# Side-chain replacements in a nanobody against a 4-fold beta flower protein

The target was a 4-fold beta flower domain-containing protein from a Dehalococcoidia bacterium.

Target sequence: MEAIYDSRGHVLGWRRRATIFDPAGNPRAFISQRALFTYDGKFLGRLEDGWYRDPEGHPVAFEAHASGGPMRPVLQPGAVPPLPDPDPAPLPVGPLPPPPRIRSSKWSPLDWDRFLRGAPVAYQ

Starting nanobody, numbered sequentially along the chain: QVQLVESGGGSVQAGGSLRLSCVASGDISRILILGWFRQAPGKEREGVAALFIKTGNTYYADSVKGRFTVSLDNAKNTVYLQMNSLKPEDTALYYCAAYASPGGGGGGDNPKVYWGQGTQVTVSA

All structures and outcomes were computed rather than measured, with a predicted interface score deciding each comparison.

1. The first mutant combined G107Q and N110D in CDR3 of the starting design, where G107 grazed target D40 and N110 lay against target N26. It was inferior by the score and was set aside. No reliable binding geometry emerged. The new carboxylate may have been unwelcome near target D22, although the glutamine could also have contributed.

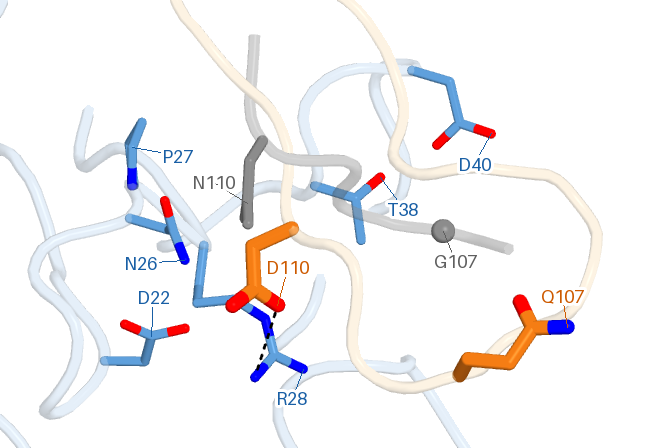
N110D and G107Q near target D22, N26 and D40, with old side chains gray, new ones orange and target residues blue. Dashes in these pictures mark polar contacts in a single prediction; the text counts only contacts that most of the models share.

2. G108E and N110L changed a CDR3 glycine that brushed target R28, T38, Y39 and D40, and the asparagine beside target N26. The modelled interaction got weaker, so the start remained the running best. The complex was too uncertain to assign contacts. Glutamate might have been repelled by target D40, and leucine lacked asparagine's hydrogen-bonding amide.

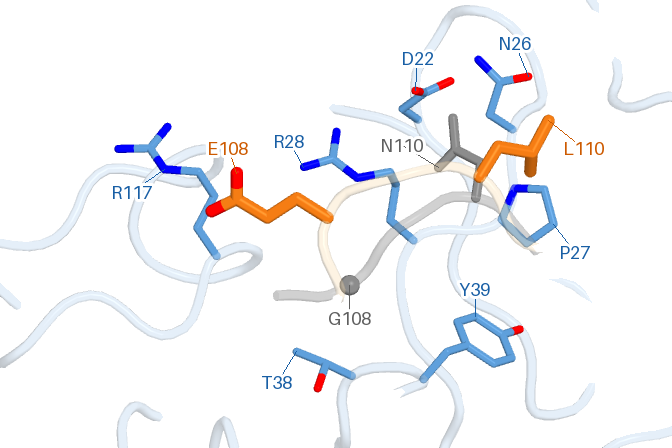
N110L and G108E with target D22, N26, R28 and Y39.

3. K54Y replaced a CDR2 lysine that rested against target D40 and formed a salt bridge with it. This single replacement was predicted to be damaging and was dropped. The nanobody could not be placed reliably, plausibly because a neutral ring could not supply the charge that complemented the aspartate.

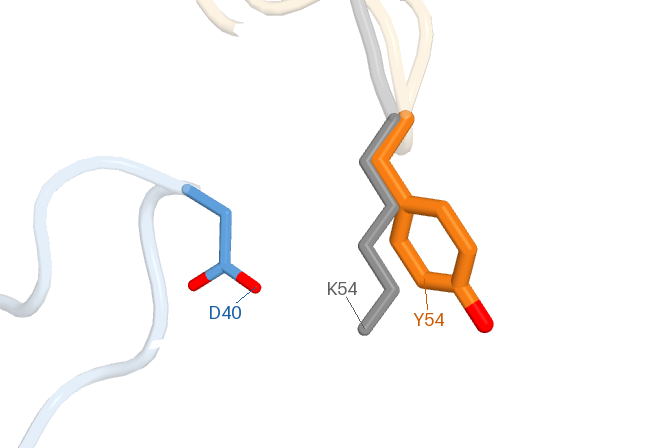
K54Y beside target D40.

4. G108P and D109S altered adjacent CDR3 residues with only glancing contacts, G108 to target R28 and T38 through D40, and D109 to target P27 and R28. The mutant was superior by the score and became the running best. P108 now met target D40, S109 lay against target R28, and N110 made a backbone hydrogen bond with target P27. A stiffer loop or the removal of negative charge near an acidic patch could have helped, but the replacements were not separated.

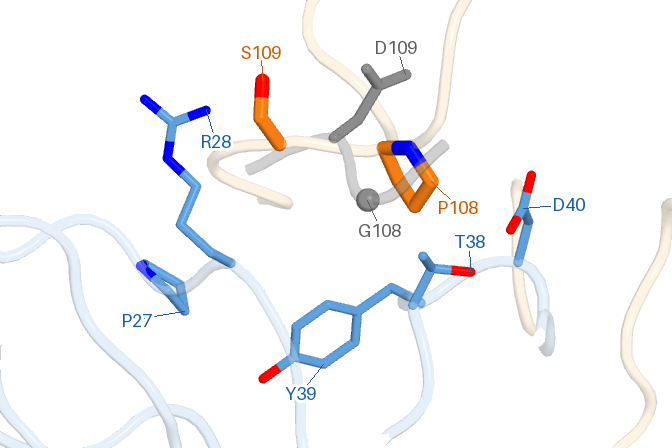
G108P and D109S with target P27, R28 and D40.

5. Y99F was paired with N110D in CDR3. Y99 contacted target Y39 and P92 and hydrogen-bonded to the backbone of target P90, while N110 touched target N26 and shared a backbone hydrogen bond with target P27. The modelled interaction got much weaker, and the pair was discarded. No dependable pose was found. Phenylalanine kept the ring but lacked the hydroxyl, suggesting that the bond to target P90 mattered, although N110D had also appeared in an inferior mutant.

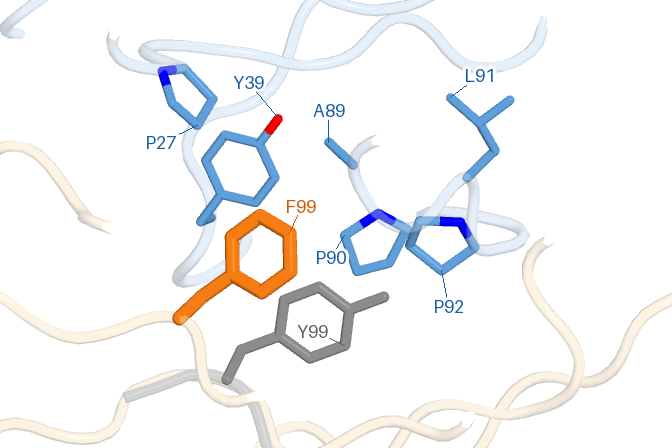
Y99F with target Y39, P90 and P92.

6. L32F enlarged a CDR1 residue that now only skimmed target Y39, and K54P replaced the CDR2 lysine paired with target D40. The combination was far inferior by the score and was not kept. Its placement on the target was unresolved. Proline removed the positive charge and constrained the backbone, either of which might have hurt, and the larger ring at 32 may have added crowding.

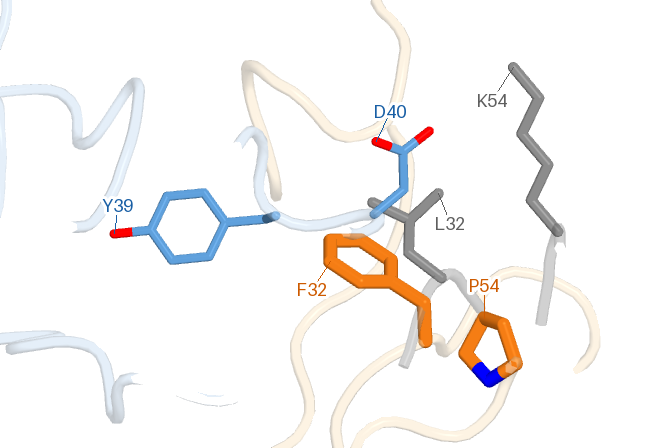
L32F and K54P with target Y39 and D40.

7. L32Y and Y99W put larger aromatics at two positions adjoining target Y39. L32 touched it lightly, whereas Y99 also engaged target P90 and P92. The pair was predicted to be highly damaging, leaving mutant 4 as the running best. No trustworthy contacts could be read. Tryptophan probably could not reproduce the tyrosine's hydrogen-bond geometry, and the two rings may have competed for space.

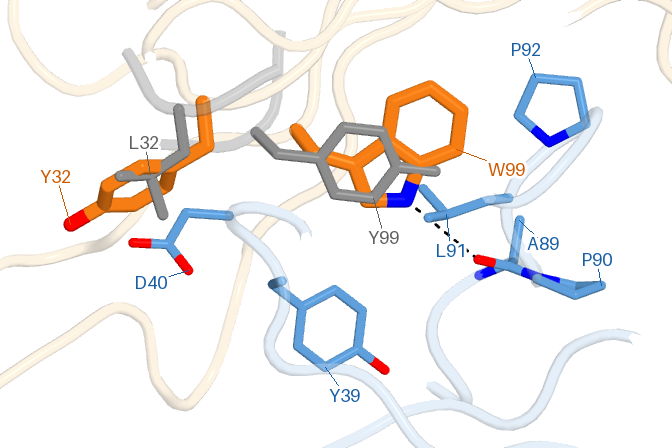
Y99W and L32Y with target Y39, P90 and P92.

8. L32I moved the side-chain branch of the CDR1 leucine near target Y39, and A50L enlarged a CDR2 alanine lying against target V93. The modelled interaction got far weaker, and neither was retained. The binding geometry was uncertain. Both positions stayed hydrophobic, so shape was the likelier problem, perhaps a lack of room for leucine at 50.

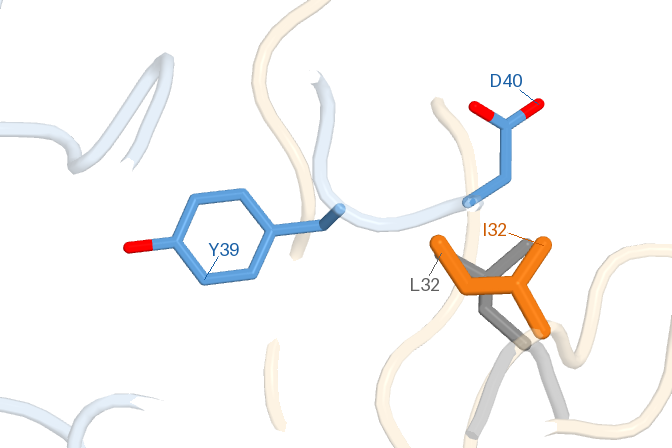
L32I with target Y39 and D40.

9. P108A and N110R replaced the CDR3 proline touching target D40 and the asparagine adjoining target N26 and P27. This mutant was inferior by the score and was abandoned. A108 made no persistent contact, and R110 still reached target N26 but lacked the backbone bond to target P27. Because that bond needed no particular side chain, its loss suggested a shift of the loop.

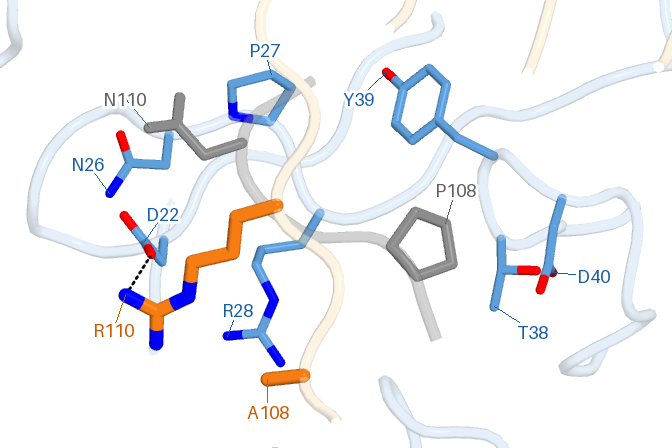
N110R and P108A with target N26, P27 and D40.

10. G107T and P111V changed a CDR3 glycine with no lasting target contact and a proline resting on target Y39. The pair was predicted to be advantageous and became the running best. T107 made no stable contact, while V111 retained target Y39, touched target P27 and formed a backbone hydrogen bond with it. N110 gave up its own bond to target P27 and took over the target R28 contact from S109, and L32 settled against target Y39. Valine has the backbone NH that proline lacks, which offered a plausible explanation, though it was not tested alone.

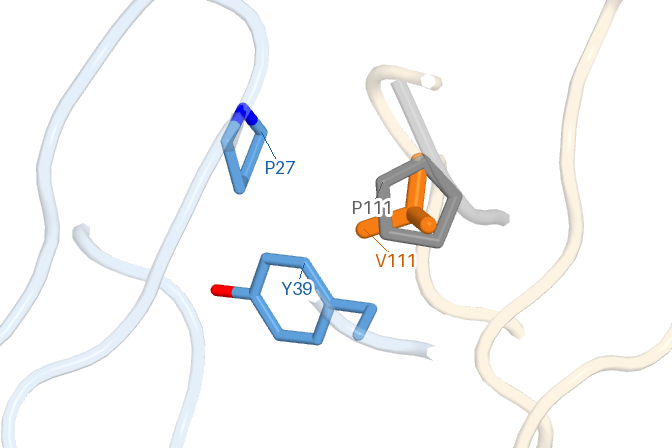
P111V with target P27 and Y39.

11. Y99I and P108W replaced the tyrosine engaging target Y39, P90 and P92 and the proline that now lay against target R117. The result was far inferior by the score, and mutant 10 stood. No credible pose was obtained. Isoleucine offered neither ring nor hydroxyl, and tryptophan may have been too bulky for the loop.

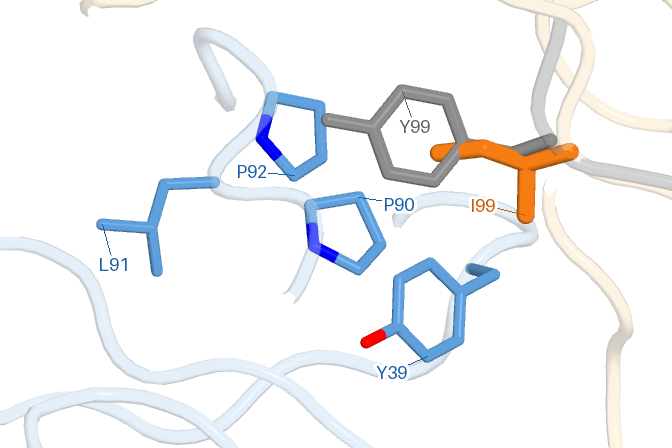
Y99I with target Y39, P90 and P92.

12. A50L was combined with P108E, at a point when A50 only grazed target V93 and P108 contacted target R117. The modelled interaction got much weaker, and both were dropped. L50 reached target L91, Y99 gained a hydrogen bond to the backbone of target A89, and E108 found no steady partner, even in target R117. The added contacts did not explain the decline, though leucine may have displaced the target's proline-rich loop.

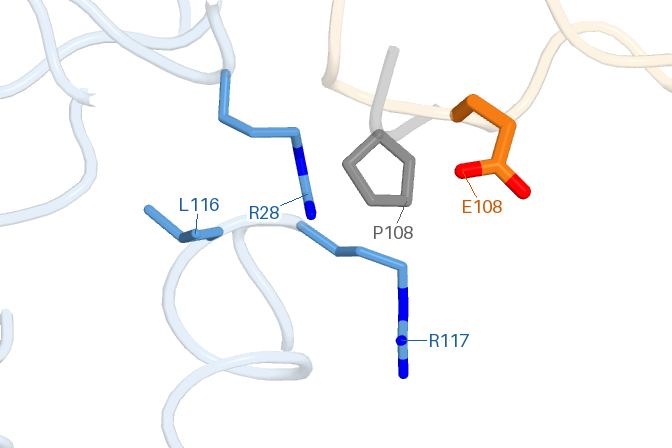
P108E with target R28, L116 and R117.

13. Y99S and V113A shortened two CDR3 side chains. Both had engaged target P90, and Y99 had also touched target Y39 and P92. The mutant was predicted to be severely damaging and was not pursued. Its pose was indeterminate. Serine kept a hydroxyl but probably lacked the reach, and both replacements removed nonpolar surface suited to the target's prolines.

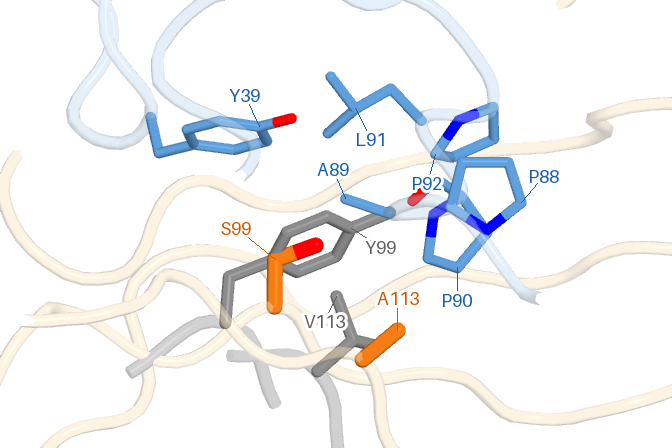
Y99S and V113A with target Y39, P90 and P92.

14. Y99Q and S109Y exchanged the tyrosine between target Y39, P90 and P92 and a CDR3 serine in marginal contact with target R28. The pair was far inferior by the score, so the running best was unchanged. The model gave no firm placement. Glutamine could donate a hydrogen bond but lacked an aromatic face, consistent with position 99 needing both, although the bulk added at 109 might also have hurt.

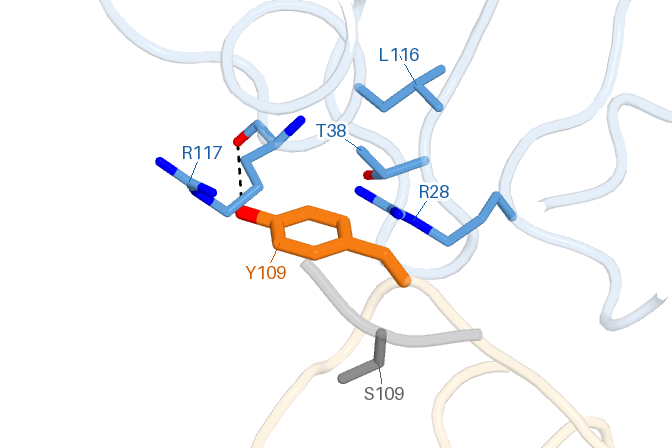
S109Y with target R28, T38 and R117.

15. P108G restored the original glycine in place of the CDR3 proline touching target R117. The modelled interaction got stronger, and this mutant became the running best. G108 made no consistent target contact, but Y99 gained close packing against target P90, and N110 now hydrogen-bonded to target D22. Flexibility may have let the loop seat better. Whatever proline had contributed in mutant 4, glycine was preferred alongside T107, S109 and V111.

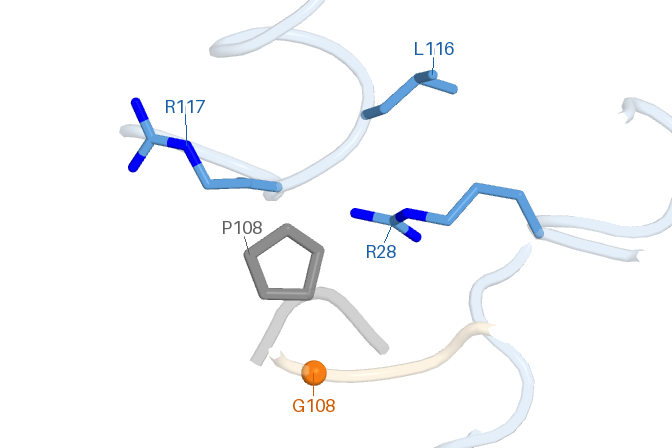
P108G with target R28, L116 and R117.

16. G103Y and N110G replaced a CDR3 glycine with no regular target contact and the asparagine that hydrogen-bonded to target D22 and lay against target R28. The mutant was predicted to be damaging and was not carried forward. Y103 found no stable partner, G110 only brushed target D22, P27 and R28, and Y99 lost its packing against target P90. T107 gained contact and a hydrogen bond with target D40, and V111 leaned on target P27, but these apparently did not offset the losses.

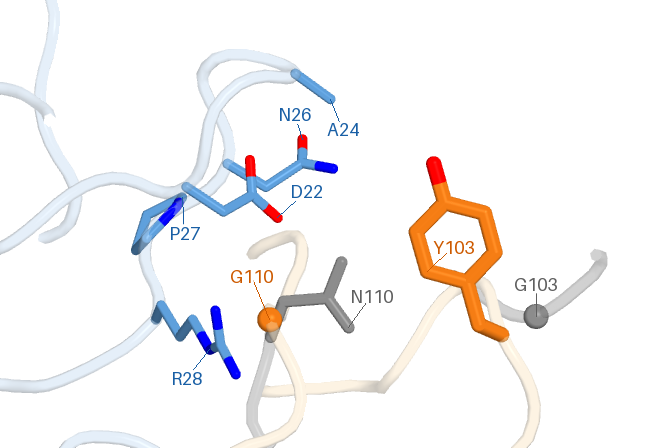
N110G and G103Y with target D22, P27 and R28.

Mutant 15 was the best overall, differing from the start by G107T, D109S and P111V. It was far superior by the score, and its interface was predicted with confidence.

Final sequence: QVQLVESGGGSVQAGGSLRLSCVASGDISRILILGWFRQAPGKEREGVAALFIKTGNTYYADSVKGRFTVSLDNAKNTVYLQMNSLKPEDTALYYCAAYASPGGGGTGSNVKVYWGQGTQVTVSA

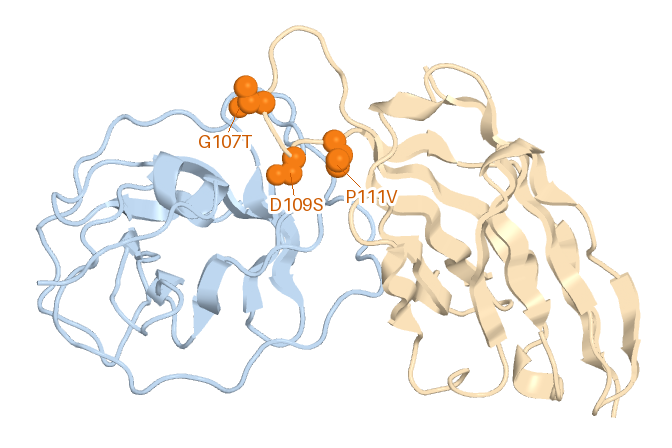
The final complex, with the target pale blue, the nanobody pale orange and side chains differing from the start as orange spheres.

The predictions favored aromatic and nonpolar side chains against target Y39 and the proline-rich stretch from P90 to P95. Nanobody Y99 appeared central, supplying both a ring and a hydrogen bond to the backbone of target P90. Every mutant that replaced it was far inferior, though each carried a second replacement. Nanobody L32 and I33 flanked target Y39, and F37, V113 and W115 surrounded target P90. Nanobody F52 and Y59 covered target G94 and P95, with F52 also reaching target F30. Of these supporting positions, only 32 and 113 were varied.

At the polar edge, the predictions favored lysine at nanobody position 54 beside target D40, although the final model showed contact without the salt bridge. They also favored asparagine at 110 for target D22 and R28, a nonpolar residue with a free backbone NH at 111 for target Y39 and P27, and flexible glycine at 108 in the final loop. Judging mostly from paired replacements, the changes to avoid were acidic residues at 108 or 110, aromatics at 32 or 54, and added bulk at 50.